A minibinder against a STAS/SEC14 domain-containing protein

The target was a STAS/SEC14 domain-containing protein from Acidobacteriota. Its site consisted of two helical stretches and an adjoining loop, with hydrophobic side chains lying among charged ones, most of them basic.

Target sequence: MDRVRFITHQGKRILLVDLTNCSAKDVMKVMAEVQRIVTAQPRESTLTLGDLTGAQFSRDVITRMKEVAVSDRPYVKRSAIVGAEGLPKVFYEALRTFSRREFPRFKTREEALDWLVKEEA

Starting minibinder, 93 residues: SLVIMLFTEAIEYLFKYFKTVEKEVPGKEKEFDSIAFKAIDTLVNIENKTSQQLKEEIEQLIEEVDDLTEELSEEAIEIKEKVLELIEEAMNQ

Modelled complex:
């Protein structure tokens, strides 16, 4: 699935989760692939970028995202999202809750990628 | 709209309420995840619900959390009061 793949930005590997214009059915498939890939990585190692632009959300998608967020929690180091302009605030808060992690929102992929590769001081 | 914004903020504080009470009642993670998911469902459908429906759904979720403990910390009480305050403000629009 081309939507879930590692890309390289400034020498660092980032998992791109491309949800752009996905139907709810496609979102479900993408989330299953994210779970498979992320849980195969070393703990606390994975940088993720989700692009939610134009993605459709339903109750089934929310359930799946919750499951993936919980299962992926030990493996993800940092996450960023773009395309969240239409994302309801409470969905965003729920994502943070189930992931136990922040999800900074950016206007462009480049801004998100730059943030993801910065070292924490 | 202002009404939807106020209910959205109430639900954001409701998530804070869940998190705060969960720290006080260990061993109930599945119960809190279930309640939090219901709050997500309410919010996903927020534009299709009346103010009365939203009020009732949020209040029921508060009751479900309250039923998991016999005693609330001052922090938890303060957050719960903020949720109820926002609901009241939304209903008065």
């Amino acid at each position: 699935m081309d939507r879930v793949r590692f890309i390289t930005h400034q020498g660092k590997r980032i998992l791109l989760v491309d949800l752009t214009n996905c139907s709810a059915k496609d979102v479900m498939k993408v989330m299953a692939e994210v779970q498979r890939i992320v849980t195969a990585q070393p703990r606390e190692s994975t940088l993720t970028l989700g692009d939610l632009t134009g993605a459709q959300f339903s109750r089934d998608v929310i359930t799946r995202m919750k499951e993936v967020a919980v299962s992926d929690r030990p493996y993800v180091k940092r996450s960023a999202i773009v395309g969240a302009e239409g994302l309801p605030k409470v969905f965003y808060e729920a994502l943070r809750t189930f992931s136990r992690r922040e999800f900074p929102r950016f206007k462009t992929r480049e801004e998100a990628l730059d943030w993801l590769v910065k070292e924490e001081a | 709209s202002l009404v939807i914004m106020l209910f959205t903020e109430a639900i954001e504080y409701l998530f804070k309420y869940f998190k705060t009470v969960e720290k006080e009642v260990p061993g109930k993670e599945k119960e809190f995840d279930s309640i939090a998911f219901k709050a997500i469902d309410t919010l996903v459908n927020i534009e299709n619900k009346t103010s009365q429906q939203l009020k009732e759904e949020i209040e029921q979720l508060i009751e479900e959390v309250d039923d998991l403990t016999e005693e609330l910390s001052e922090e938890a009480i303060e957050i719960k009061e903020k949720v109820l305050e926002l609901i009241e403000e939304a209903m008065n629009q």

Nothing here was measured, and every structure and effect on binding came from a prediction model.

At the start, the binder's second helix laid Ile40 against target Ile62, Ala94 and Phe98, Leu43 against target Val90, and Phe37 against target Lys66, while its Asp33 and Ala36 also met target Phe98. From the binder's first helix, Glu12 touched target Lys89 and Glu22 paired with target Arg100. Each step made substitutions in the best design so far, the reference, and was compared with it.

The first step combined Phe15 to Val with Phe37 to Gln, which made for a worse predicted binder. Binder Phe15, in the first helix, had only grazed target Thr97, while Phe37, in the second, had rested on target Lys66. The variant could not be placed on the target with confidence. Losing two aromatic rings probably cost buried surface, but the blame could not be divided between them.

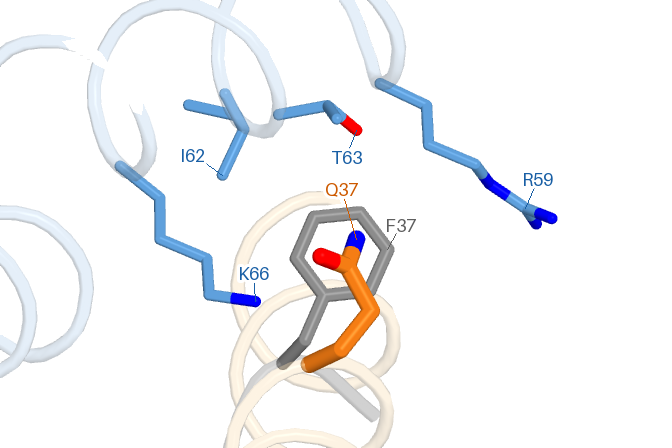
Phe37 to Gln, with the variant laid onto the earlier pose, the old side chain gray, the new one orange, and target Arg59, Ile62, Thr63 and Lys66 blue. Throughout, dashed lines are the polar contacts of just the one model drawn; the text counts only contacts that most of the models share.

Judged against the reference, Glu22 to Gln together with Asp41 to Glu diminished predicted binding. Binder Glu22 had formed a salt bridge with target Arg100, whereas Asp41, in the second helix, had no regular partner. No reliable pose emerged. Neutralizing the charge opposite the arginine was a plausible cause, though neither substitution was tested alone.

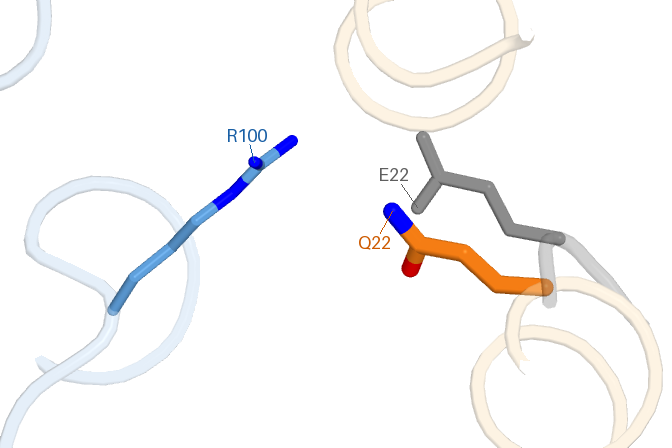
Glu22 to Gln, shown with target Arg100.

The Thr20 to Lys variant was predicted to bind about as tightly as the reference and was not kept. Neither side chain at this first-helix position made lasting contact with the target, so the added length and charge apparently had little to act on.

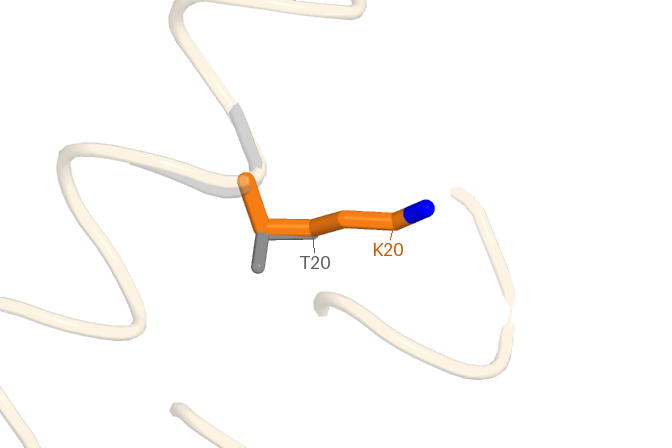
Thr20 to Lys, with the old binder laid onto the new pose and no target residue near enough to draw.

Ile11 to Trp made for a worse binder in the model. Binder Ile11, in the first helix, had not been steadily touching the target, and the variant had no dependable pose, so no lost contact explained the result. The bulky indole may have crowded the interface or the binder's own helices. The starting design remained the reference.

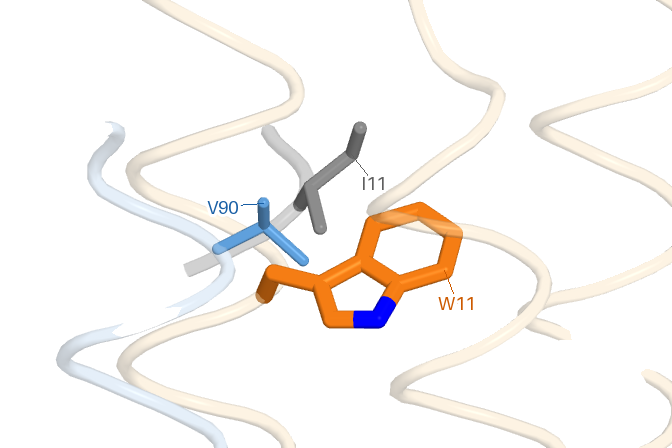
Ile11 to Trp, shown with target Val90.

Val44 to Met conferred greatly improved predicted binding and was carried forward. Near the end of the binder's second helix, valine had hardly reached target Ile62. Methionine packed against target Arg59, Ile62 and Val90, and binder Ile40 gained contacts with target Val90 and Glu93. The longer, flexible side chain seemed to span a gap between the two helical stretches of the site, and methionine also generally suits a helix better than valine does.

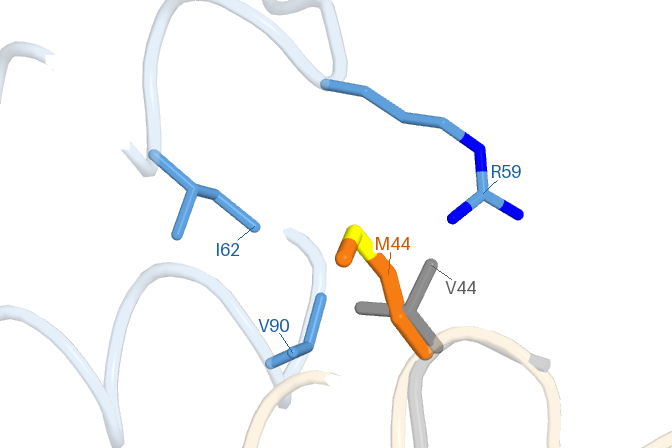
Val44 to Met among target Arg59, Ile62 and Val90, with the old binder laid onto the new pose.

With Glu29 to Gln, the modelled complex was about as tight as the reference, and glutamate stayed. This second-helix residue exchanged a salt bridge to target Arg73 for a hydrogen bond to the same arginine. An amide can still accept a hydrogen bond from a guanidinium group, which was apparently enough here.

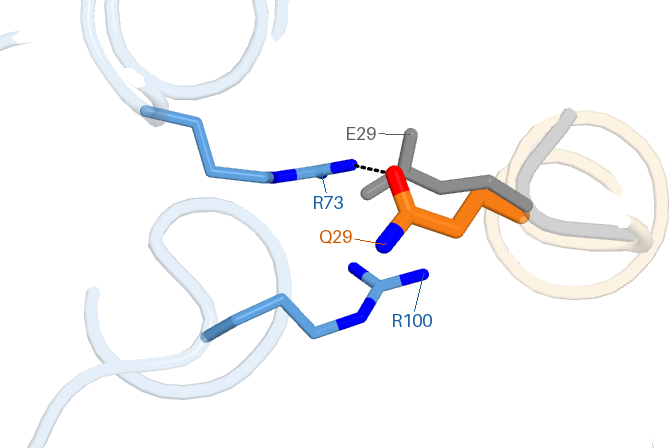
Glu29 to Gln, shown with target Arg73 and Arg100.

Phe18 to Ile made for a far worse predicted binder and was dropped. Binder Phe18, in the first helix, had no persistent contact with the target, yet the variant could not be positioned reliably. The interface offered no direct explanation. In this particular reference, the ring may have helped hold the binder's helices in an arrangement that fitted the site.

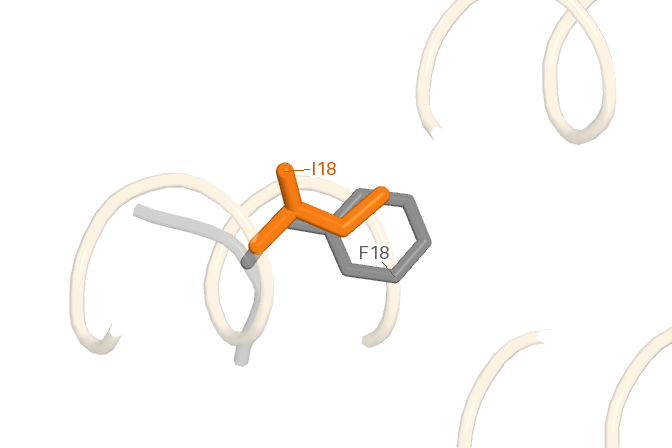
Phe18 to Ile, with no target residue close enough to draw.

Judged against the reference, Ile40 to Phe conferred much stronger predicted binding, and it joined Met44 in the design. Isoleucine had touched target Ile62, Val90, Glu93, Ala94 and Phe98. Phenylalanine kept target Ile62 and Phe98 but traded the others for Thr63 and Lys66, and the binder shifted on the site. Its first helix now packed Thr8 and Ile11 against target Val90, and Glu12 against target Lys89.

The shift cost the salt bridges from binder Glu12 to target Lys89 and from binder Glu29 to target Arg73, along with the contact between binder Met44 and target Ile62. The broad ring probably filled the space between target Ile62 and Phe98 better, and the new packing seemed to outweigh those losses.

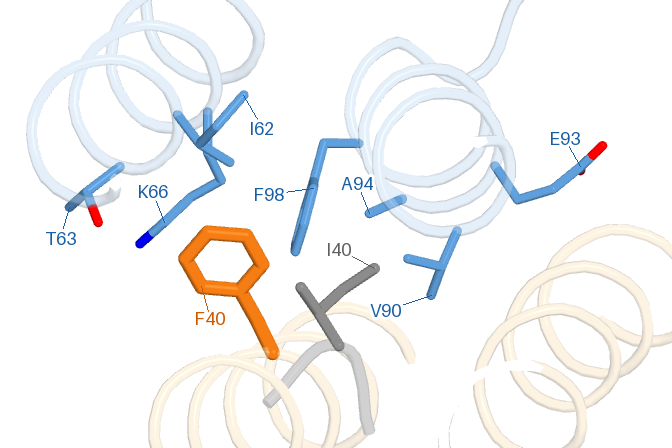
Ile40 to Phe, shown with target Ile62, Thr63, Lys66, Val90, Glu93, Ala94 and Phe98.

The variant carrying Phe15 to Val and Met44 to Gln was predicted to bind far less tightly than the reference. By now binder Phe15 lay across target Glu93, Ala94, Thr97 and Phe98, with a backbone hydrogen bond to Thr97. Binder Met44 lay against target Arg59 and Phe91, with a backbone hydrogen bond to Arg59. The variant found no convincing pose and was set aside. Shrinking one side chain and making the other polar presumably weakened two hydrophobic patches, in unknown proportions.

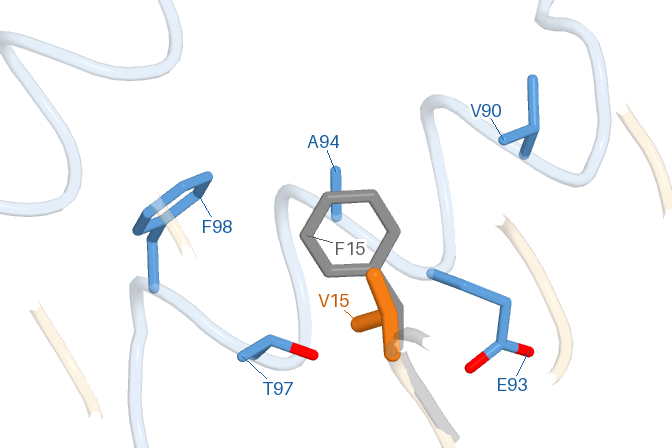
Phe15 to Val, with the variant laid onto the earlier pose beside target Val90, Glu93, Ala94, Thr97 and Phe98.

Phe15 to Ser with Ala36 to Tyr made for a much worse binder in the prediction, again without a trustworthy pose. Serine could hardly cover the target surface from Glu93 to Phe98 as the ring had. Binder Ala36, in the second helix, already touched target Phe98 with only a methyl group, so tyrosine may have had no room. Either substitution could have done the damage, and neither was kept.

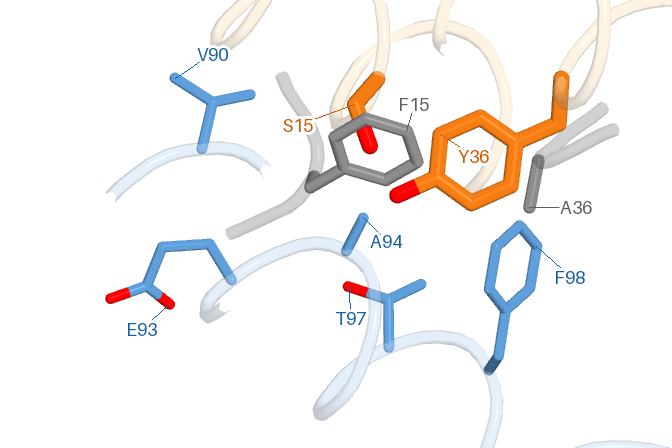
Phe15 to Ser and Ala36 to Tyr, shown with target Val90, Glu93, Ala94, Thr97 and Phe98.

Glu22 to Asp conferred essentially no change in computed binding, and the reference stood. The shorter acid kept the salt bridge to target Arg100 but no longer packed against it, and binder Glu29 lost its backbone hydrogen bond to that arginine. This suggested that the charge at position 22 mattered more than the reach.

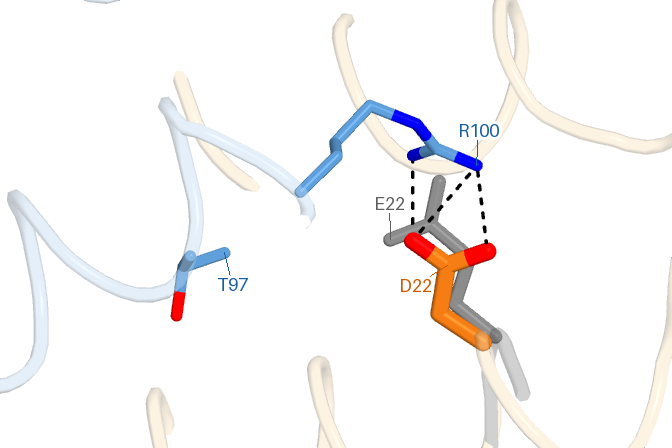
Glu22 to Asp, shown with target Thr97 and Arg100.

With Leu43 to Pro, the modelled complex was far weaker than the reference, so leucine stayed. Proline still touched target Val90 and Phe91, as leucine had, but contacts moved elsewhere. Binder Phe40 gained target Ala94 and Met44 regained target Ile62, while in the first helix Phe15, Lys16 and Lys19 lost their packing against target Phe98, Glu93 and Arg96, respectively. Proline lacks the amide hydrogen a helix needs, and it probably distorted the second helix enough to disturb the seating of the first.

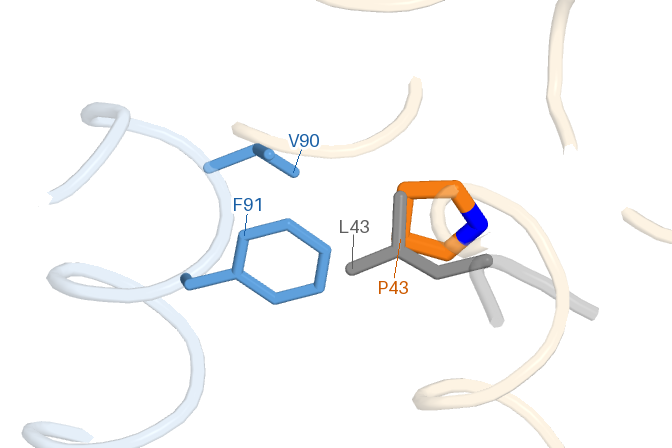
Leu43 to Pro, shown with target Val90 and Phe91.

Gln93 to Asn left the predicted binding about unchanged and was not adopted. This residue sat in a loop at the binder's C terminus, where neither amide engaged the target in any steady way.

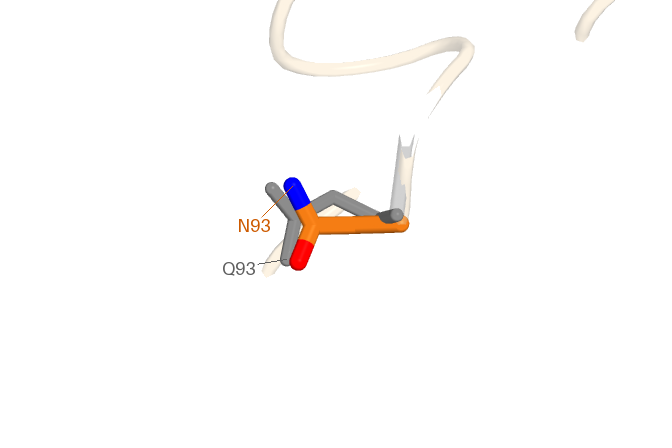
Binder Gln93 to Asn, with no target residue within drawing range.

Judged against the reference, Glu47 to Asp conferred no appreciable change in predicted binding. In the loop after the binder's second helix, glutamate had only brushed target Arg59, whereas aspartate formed a salt bridge with it. An ion pair on a flexible loop may barely repay the cost of shedding water and becoming ordered. Glu47 was retained.

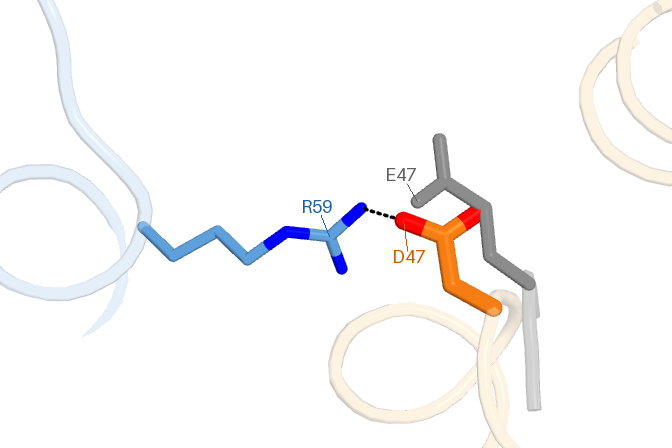
Glu47 to Asp, shown with target Arg59.

The variant with Lys16 to Tyr and Ala36 to Thr was expected to bind much less tightly than the reference and was discarded. Binder Lys16 had packed against target Glu93, while tyrosine only skimmed target Glu93 and Arg96. Threonine still touched target Phe98, but binder Phe15 lost its packing on target Thr97 and Phe98, and binder Lys19 lost a hydrogen bond to the backbone of target Arg96. Salt bridges returned from binder Glu12 and Glu29 to target Lys89 and Arg73 without making up the difference. The branched threonine may have wedged the surfaces apart, though removing a lysine beside a target glutamate could also have hurt.

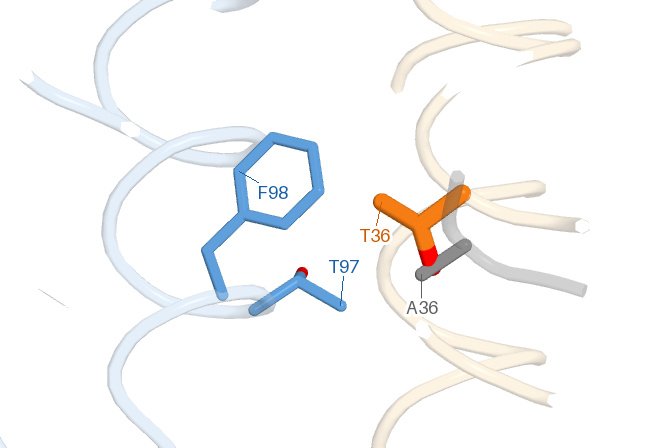
Ala36 to Thr, shown with target Thr97 and Phe98.

Phe18 to Ile together with Phe37 to Glu made for a better predicted binder, and both were carried forward. Binder Phe18 had only just reached target Thr97, whereas isoleucine packed against it, as binder Lys19 now did too. Binder Phe37 had lain on target Lys66, Val70 and Phe98. Glutamate gave up Val70, kept Phe98 and formed a salt bridge with Lys66, a natural match for this basic edge of the site. Binder Phe15 lost its contact with target Phe98.

Phe18 to Ile alone had been very damaging, but that was before Phe40 and the shift in pose. Either the new setting or Glu37 may have made isoleucine acceptable, and the gain could not be assigned to one substitution.

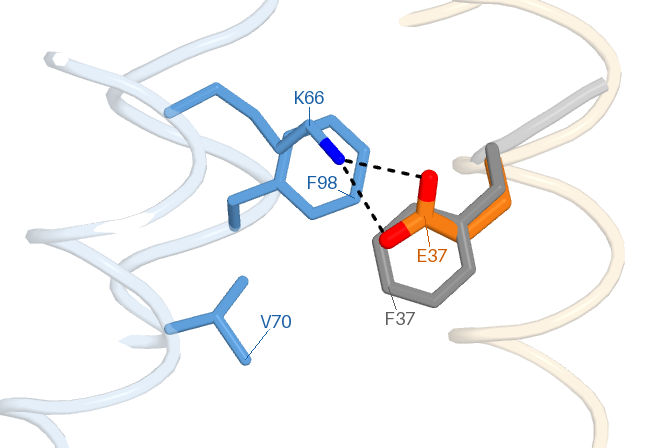
Phe37 to Glu, shown with target Lys66, Val70 and Phe98.

That variant was the best overall, predicted to bind far better than the start. It carried Phe18 to Ile, Phe37 to Glu, Ile40 to Phe and Val44 to Met.

Final sequence: SLVIMLFTEAIEYLFKYIKTVEKEVPGKEKEFDSIAEKAFDTLMNIENKTSQQLKEEIEQLIEEVDDLTEELSEEAIEIKEKVLELIEEAMNQ

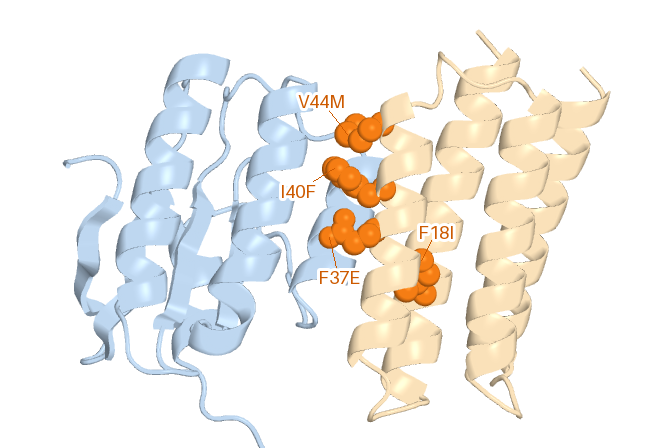
The whole final complex, with the target pale blue, the binder pale orange and the side chains that differ from the start as orange spheres.

The predictions favored, above all, large hydrophobic side chains on the binder's second helix: phenylalanine at 40 against target Ile62, Thr63, Lys66 and Phe98, and methionine at 44 against target Arg59 and Phe91, with Leu43 covering target Val90 and Phe91. The first helix completed the patch, with Thr8 and Ile11 on target Val90, Phe15 across target Glu93, Ala94 and Thr97, and Ile18, favored only alongside Glu37 and Phe40, on target Thr97. Around this core, binder acids at 22, 33, 37 and 47 met target Arg100, Arg73, Lys66 and Arg59, although an extra salt bridge did not by itself ensure a gain.

The predictions argued against proline at binder position 43 and tryptophan at 11. Less certainly, because the substitutions came in pairs, they also argued against shrinking Phe15, enlarging Ala36, replacing Lys16, neutralizing Glu22 or making position 44 polar.